# Mutating an antibody Fv against a tetratricopeptide repeat protein

The site on this tetratricopeptide repeat protein from fabids posed a mixed chemical problem: a binder had to cover exposed hydrophobic side chains on a helix while accommodating charged and polar groups beside them. All structures and binding outcomes described here were computed, not measured.

Target: MLFQVDLLLGKAYSDWGHINDAVSVYDRLISSHPDDFRGYLAKGIILKENGKVGDAERMFIQARFFAPENAKALVDRFARQ

Starting Fv: VH: QVQLQESGPGLVAPSQSLSITCTVSGFSLSKRLLNWVRQPPGKGLEWLGMILGSGNTRYNSALKSRLSISKDNSKSQVFLKMNSLHTDDTARYYCARTKHLFMDYWGQGTTVTVSS VL: DIVLTQSPASLSASVGETVTITCRASGNINGAVAWYQQKQGKSPQLLVYYSDELEDGVPSRFSGSGSGTQYSLKINSLQPDDFGSYYCQHFVVSPLTFGGGTKLEIK

A model of the two together, with the target as the first chain:
């Protein structure tokens, strides 16, 4: 429940254009759940959308490693585009 | 100050089990991944497995049936158990902390000799 | 499993020379590669991560590069303290694997 709330909060901050707040929320998720791919994926998406392509690629590497097999293709799609 | 130290049996007979403890300090095991890596005498590095912050594990494919990695976060300890030892399991055994899946701090290693 | 093939397996070079060690992956590893130095009798030490990022305290004469399946570690102006073994390691999927190593001997 707390994980899901923070995931949605980060998305809300991103949708509002509050990128630094979104990154801070996702960094909290990664710190508390270091092997859940969703925190890394969400942070990678935000970084890429804001022109930080190198930093995004590093997040997608982490996301892909931790993603279950059925989610790896999703991560790969975000990393390509 | 990050530190990792391995403690193991030194000498073990074939067919027996190996148990090694990695005691860590300077970081939380709930927030970092820990790896086990071994190095036979005169040979290269071989990854054995990892334990995630969650307690989930990943193992070397060839050794998976013989390996068990566990931890006790409150004691800052990670444990490696390997069953059905062969003389080929003679090696120096390391624990290493991960920073985003690469190993930024390594213990000194402990040598295990498997011999009758 | 992704196999990492390092070349050369051993290398002799003189102080002041530039050397390059290569690591070829059996599949695309997208820059998820680290390089380690291991001096005789010591534990490995991280040199480079994410293909081209230097770990803090590593001399700038070390550099990493590559993409896809081909990666390199370059040591400019070789020093006596650089002798030892070098390993690449990928972290794109489980299991993690190391290259076979390169032993660097200084003349």
């Amino acid at each position: 429940m707390l994980f899901q709330v923070d995931l949605l909060l980060g998305k809300a901050y991103s949708d509002w254009g509050h990128i630094n707040d979104a990154v801070s929320v996702y960094d909290r998720l990664i710190s508390s759940h270091p092997d859940d791919f969703r925190g890394y994926l969400a942070k990678g998406i935000i970084l890429k959308e804001n022109g930080k392509v190198g930093d995004a690629e590093r997040m997608f590497i982490q996301a892909r490693f931790f993603a279950p097999e059925n989610a790896k293709a999703l991560v790969d799609r975000f990393a390509r585009q | 100050q990050v530190q990792l130290q391995e403690s193991g049996p030194g000498l073990v007979a074939p067919s027996q089990s190996l148990s090694i403890t990695c005691t860590v300090s300077g970081f939380s095991l709930s927030k970092r991944l820990l790896n086990w890596v071994r190095q036979p005498p005169g040979k290269g590095l071989e990854w054995l497995g990892m334990i995630l912050g969650s307690g989930n594990t990943r193992y070397n494919s060839a050794l998976k049936s013989r390996l068990s990695i566990s931890k006790d976060n409150s004691k800052s300890q990670v444990f490696l158990k390997m069953n059905s030892l062969h003389t080929d399991d003679t090696a120096r055994y390391y624990c290493a902390r991960t920073k985003h899946l690469f190993m930024d701090y390594w213990g000194q290693g402990t040598t295990v000799t498997v011999s009758s | 499993d992704i196999v990492l093939t390092q070349s050369p397996a051993s290398l002799s070079a003189s102080v002041g020379e530039t050397v390059t060690i290569t690591c070829r992956a059996s599949g695309n590893i997208n820059g998820a590669v680290a390089w380690y130095q291991q001096k005789q009798g010591k534990s490995p030490q991280l040199l480079v991560y994410y293909s081209d990022e230097l770990e803090d305290g590593v001399p700038s004469r070390f550099s990493g590069s590559g993409s896809g399946t081909q990666y390199s570690l370059k040591i400019n102006s070789l020093q006596p303290d650089d002798f030892g073994s070098y390993y690449c390691q990928h972290f794109v999927v489980s299991p993690l694997t190391f290259g076979g190593g390169t032993k660097l001997e200084i003349k």

Numbering is sequential along each chain. Binder residues are labelled VH or VL, and all others belong to the target.

Initially, VH L33/M50/L52/L101 and VL S94/L96 covered the aromatic pair F65 and F66, while VL A32/Y50/F91 lay against I61. VH S54 hydrogen-bonded to D35, VL Y50 and the VH H100 backbone bonded to Q62, and VL E53 formed a salt bridge with target R58. Each round mutated the best design so far, termed the parent sequence.

## Round 1

VH L52V with VL E53R/S94Y/L96W came out far behind the starting design in the prediction. No reliable binding pose emerged. Turning VL E53 into arginine plausibly replaced attraction to target R58 with repulsion, and the two new aromatic rings may have crowded F65.

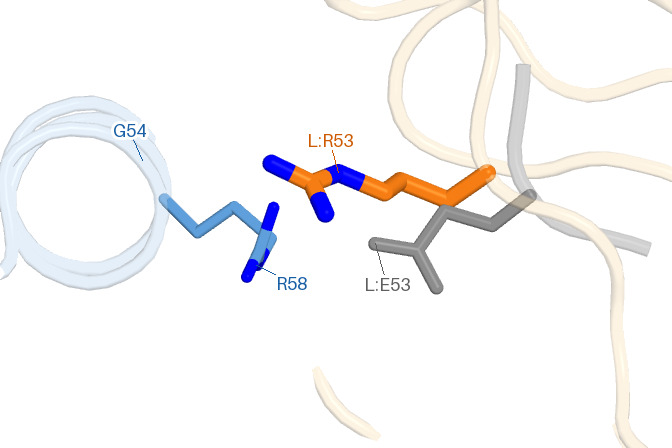
VL E53R is shown near target G54 and R58, with the old side chain gray, the new one orange and target residues blue. The close-ups each come from a single predicted structure, whose polar contacts are dashed; the text goes by what most predictions agree on, which may be fewer bonds.

## Round 2

With VH S54D and VL N30K/A32W/V93F, predicted affinity decreased sharply. The complex could not be modelled with confidence. Aspartate would have put a negative charge where VH S54 had bonded to D35, and tryptophan may have been too bulky for the space VL A32 occupied beside I61.

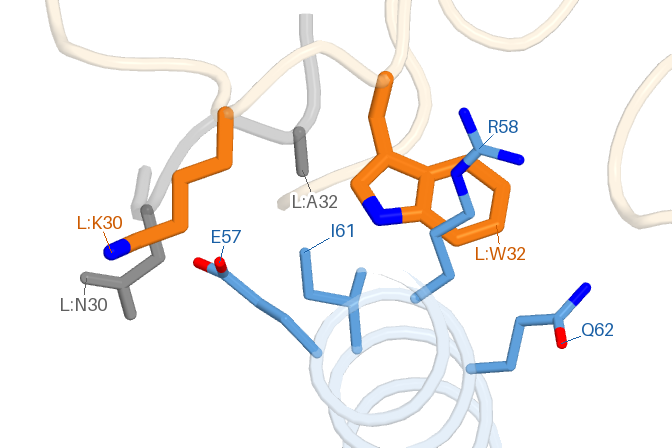
VL N30K/A32W is shown with target E57, R58, I61 and Q62.

## Round 3

The single mutation VH G53A was superior by the score and entered the parent sequence. Glycine had only grazed P34 and D35, whereas alanine rested against the proline ring and made a backbone hydrogen bond to D35. VH S54 also gained a backbone bond to D35. The added methyl group probably supplied hydrophobic contact while steadying CDR-H2 in a useful shape.

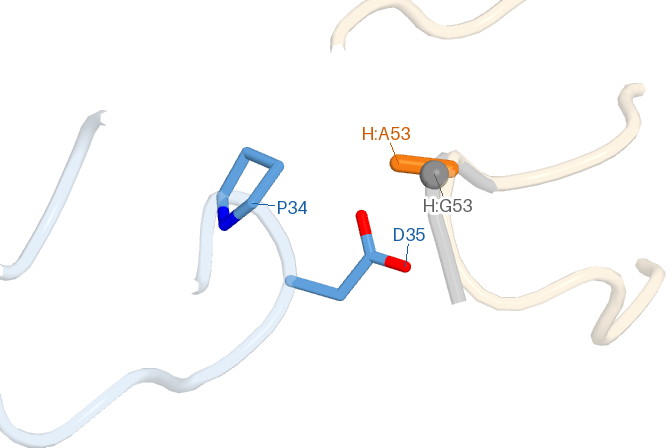
VH G53A is shown with target P34 and D35.

## Round 4

VH L52Q/A53D with VL A32V/F91L weakened the modelled interaction and was discarded. VH Q52 gained a hydrogen bond to D35, but VH D53 brought a like charge close to that same carboxylate, a probable cost. VL V32 reached target R58 as well as I61, while VL L91 largely lost the contact phenylalanine had made with I61.

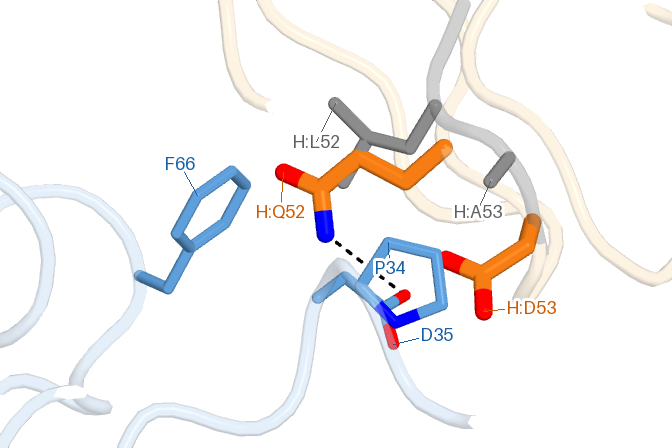
VH L52Q/A53D is shown with target P34, D35 and F66.

## Round 5

VH H100Q and VL G31T together increased predicted affinity, and both were carried forward. VH Q100 kept the backbone hydrogen bond to Q62 and added packing against it, perhaps because flexible glutamine fitted more closely than a ring. VL T31 made no lasting contact, while VH K31 gained a bond to the S32 backbone. The two mutations' contributions could not be separated.

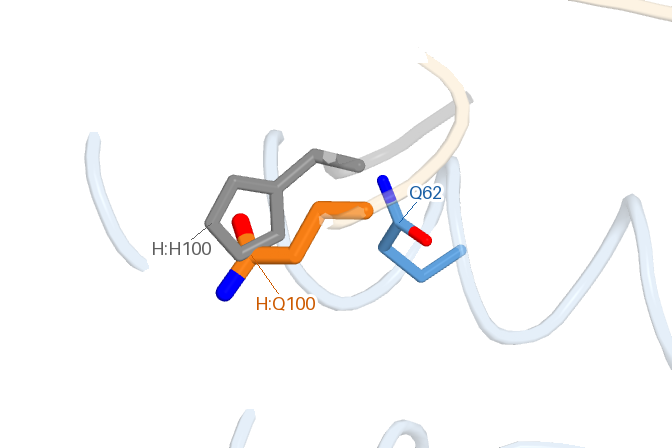
VH H100Q is shown with target Q62.

## Round 6

The variant carrying VH K31W/R58F and VL F91L/S94L was far inferior by the score. VH K31 and VH R58 had hydrogen-bonded to the backbones of S32 and F65, respectively, and their aromatic replacements made little or no contact. Both hydrogen bonds to Q62 also disappeared. Losing so much polar contact without new packing probably accounted for the decline.

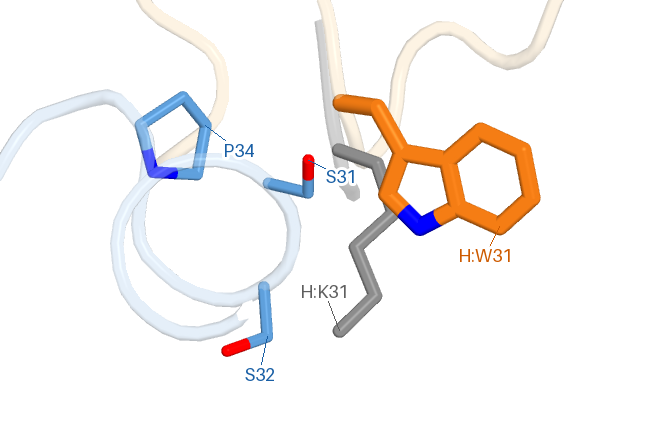
VH K31W is shown with target S31, S32 and P34.

## Round 7

VH L33I/L101D with VL Y50M/L96I fell behind the parent sequence in the prediction. VH D101 formed a salt bridge with target R58 but gave up leucine's packing against Q62, F65 and F66, and VL E53 lost its own bridge. VL M50 lacked tyrosine's bond to Q62 and its contact with I61. These losses apparently outweighed gains such as VH I33 reaching P34.

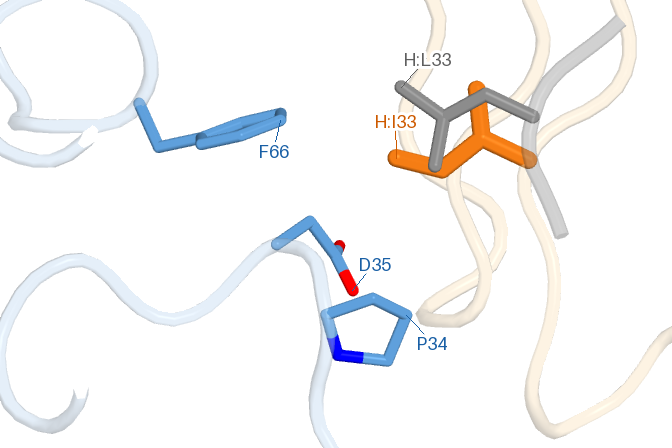
VH L33I is shown with target P34, D35 and F66.

## Round 8

After VH L52I/A53N/R58I and VL L96V, the modelled interaction became much weaker. Three of the mutated positions kept their contacts, but VH I58 could not reproduce arginine's hydrogen bond to the F65 backbone. Bonds from VH K31 to S32, VH S54 to D35 and VH Q100 to Q62 were also lost, suggesting a disturbance across the VH loops.

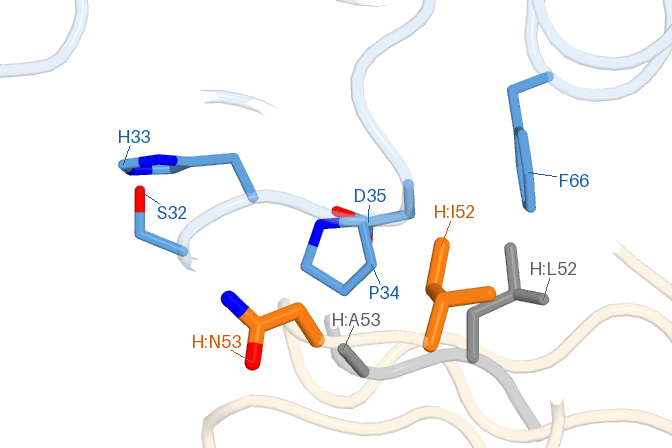
VH L52I/A53N is shown with the target stretch from S32 to D35 and with F66.

## Round 9

Pairing VH L101F with VL V92L caused a large decrease in predicted affinity. VH F101 still met Q62, F65 and F66, and VL L92 gained contact with I61, but VH K31 and VH Q100 lost their bonds to S32 and Q62. The larger ring may have fitted poorly, although the contacts alone did not explain so large an effect.

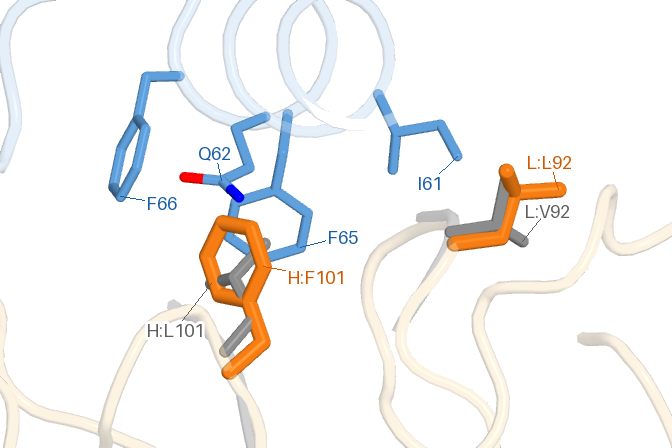
VH L101F and VL V92L are shown with target I61, Q62, F65 and F66.

## Round 10

VL D52E/F91S/V93Y/S94G came out about level in the prediction, so the parent sequence was retained. VL Y93 settled against R64, whereas VL G94 gave up most of serine's contact with F65. The same two hydrogen bonds were lost as in round 9, implying that they were dispensable or that new packing compensated.

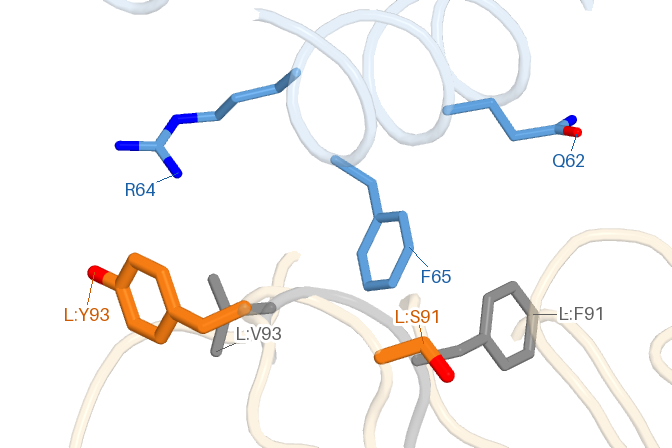
VL F91S/V93Y is shown with target Q62, R64 and F65.

## Round 11

VH L52R/R58Q/L101R with VL Y50W proved far inferior by the score. VH R101 touched Q62 but no longer F65 or F66, consistent with a charged group being unsuited to that hydrophobic patch. VH Q58 lost the bond to the F65 backbone. VL W50 gained a backbone bond to target R58 but lacked tyrosine's bond to Q62.

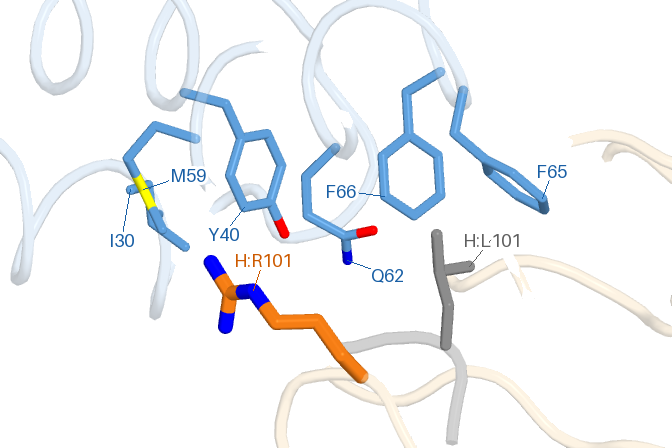
VH L101R is shown with target residues including Q62, F65 and F66.

## Round 12

With VH L34M and VL N30S/A32M/D52E, the modelled interaction grew stronger, and this variant became the parent sequence. Where alanine had met only I61, VL M32 lay across target R58, I61 and Q62, its flexible chain perhaps fitting where branched or rigid ones could not. VL S30 hydrogen-bonded to E57, and VL T31 and VL Y50 gained bonds to target R58. VH M34 and VL E52 made little or no contact, and the VH Q100 bond to Q62 was lost.

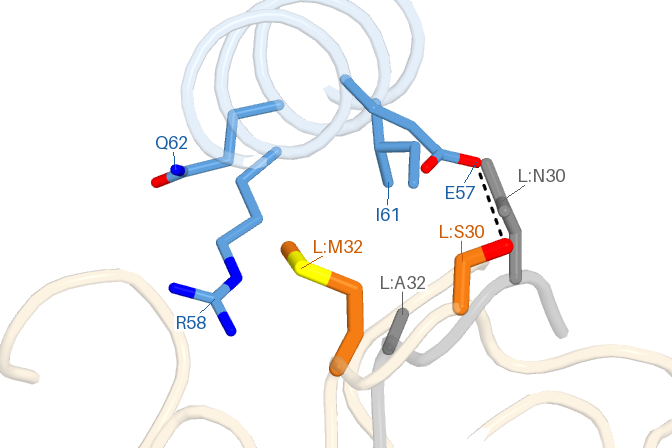
VL N30S/A32M is shown with target E57, R58, I61 and Q62.

## Round 13

VH S54K with VL V93R left predicted affinity essentially unchanged and was not adopted. VH K54 kept the backbone bond to D35 but exchanged serine's side-chain bond for packing and a salt bridge with D36, apparently an even trade. VL R93, like valine, only brushed F65.

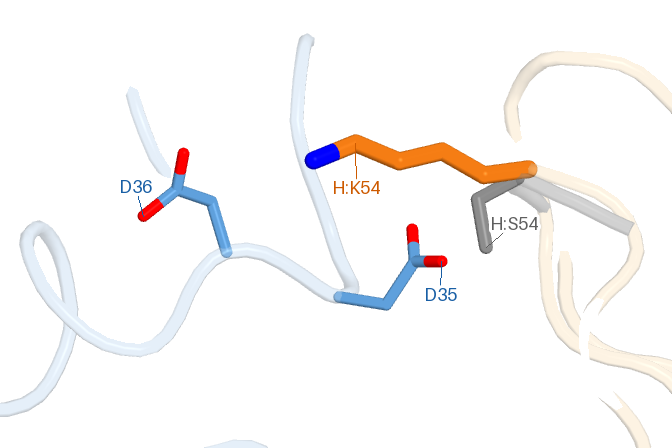
VH S54K is shown with target D35 and D36.

## Round 14

VH L33I/K99R with VL F91V/V92Y came out ahead in the prediction, and all four mutations were kept. Their own contacts did not explain the gain: VH I33 still met P34 and F66, VL Y92 still met I61, and the other two made no stable contact. The effect may have been indirect, since VL E52 formed a salt bridge with target R58 and VH Q100 regained its bond to Q62, although bonds to S32 and E57 were lost.

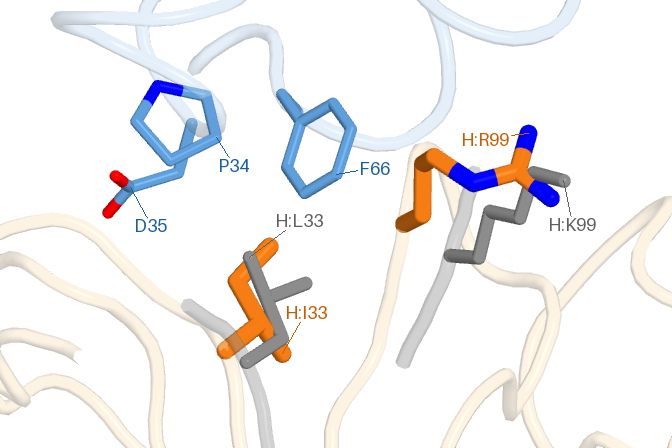
VH L33I/K99R is shown with target P34, D35 and F66.

## Round 15

VH K31V/I33V was about equal to the parent sequence by the score and was set aside. VH position 31 remained peripheral, while the shorter VH V33 withdrew from P34 and scarcely reached F66. That packing therefore appeared to contribute little in this setting.

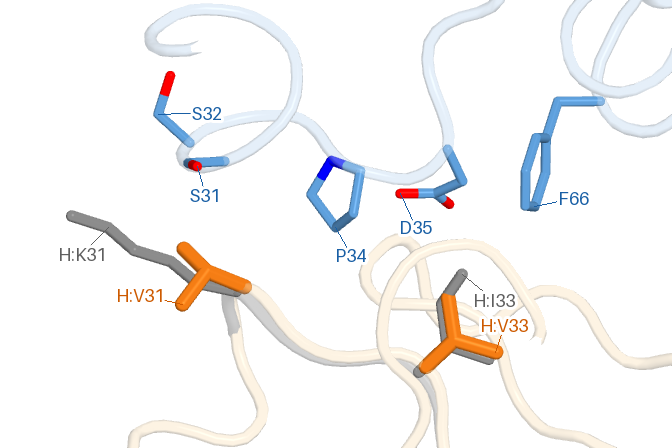
VH K31V/I33V is shown with target S31, S32, P34, D35 and F66.

## Round 16

Following VH I33L/R58Y/T98S and VL V93N, the modelled interaction was about as strong as before, and the parent sequence stood. VH L33 made the same contacts as isoleucine. VH Y58 preserved the hydrogen bond to the F65 backbone and added packing, suggesting that a suitable donor mattered more here than positive charge. The other two mutated residues stayed largely clear of the target.

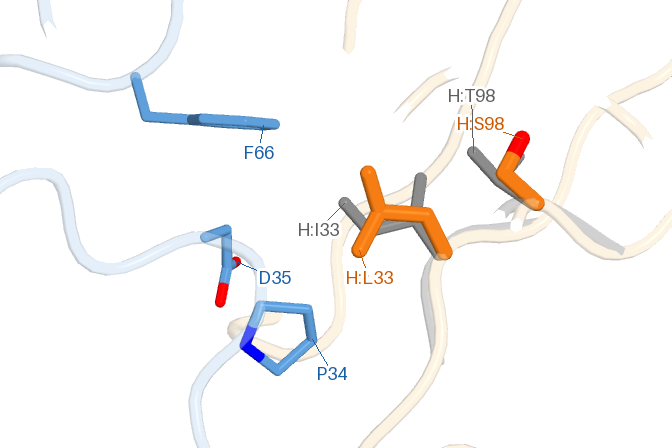
VH I33L/T98S is shown with target P34, D35 and F66.

## Round 17

VH L52S/R58N/L101S with VL Y50R greatly decreased predicted affinity and was rejected. No dependable pose was obtained. The serines presumably removed packing against D35, F65 and F66, while VL R50 would have placed a positive charge where tyrosine had lain against target R58.

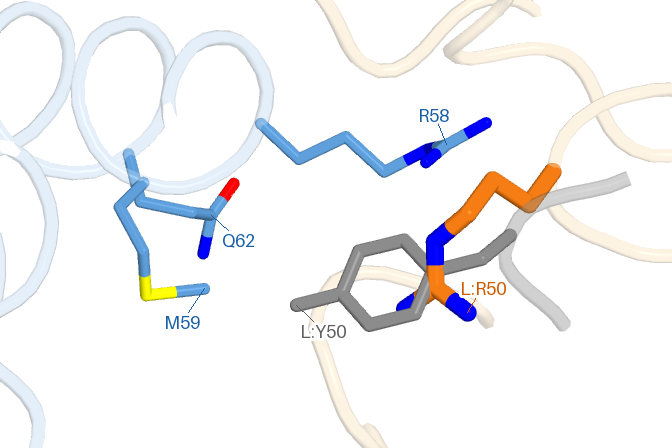
VL Y50R is shown with target R58, M59 and Q62.

## The resulting design and what the predictions favored

The best design came from round 14 and was far superior to the start by the score. It carried VH L33I/L34M/G53A/K99R/H100Q and VL N30S/G31T/A32M/D52E/F91V/V92Y.

Final Fv: VH: QVQLQESGPGLVAPSQSLSITCTVSGFSLSKRIMNWVRQPPGKGLEWLGMILASGNTRYNSALKSRLSISKDNSKSQVFLKMNSLHTDDTARYYCARTRQLFMDYWGQGTTVTVSS VL: DIVLTQSPASLSASVGETVTITCRASGNISTMVAWYQQKQGKSPQLLVYYSEELEDGVPSRFSGSGSGTQYSLKINSLQPDDFGSYYCQHVYVSPLTFGGGTKLEIK

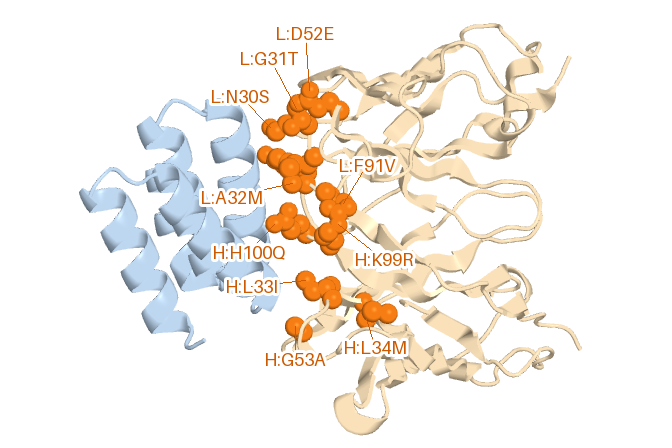
The whole final complex is shown with the target pale blue, the binder pale orange and side chains that differ from the start as orange spheres.

Only VH G53A was tested alone, so the other preferences were inferred from grouped mutations and modelled contacts. Over F65 and F66, the predictions favored medium-sized hydrophobic side chains, supplied by VH I33/M50/L101 and VL L96. Every variant that replaced VH L101, VL L96 or VH L52 fell behind. The F65 backbone was best served by a long hydrogen-bond donor, arginine or tyrosine, at VH position 58.

At the P34 and D35 loop, the predictions favored VH L52, a small alanine at VH position 53, and serine or lysine at VH position 54. Around target R58, I61 and Q62, they favored packing from flexible VL M32 and aromatic VL Y50/Y92, hydrogen bonds from VL T31/Y50 and the VH Q100 backbone, and negative charge from VL E52/E53.

The predictions disfavored acidic residues facing D35, basic residues facing target R58, tryptophan at VL position 32, replacement of VL Y50, and charged, small polar or aromatic side chains in place of VH L101.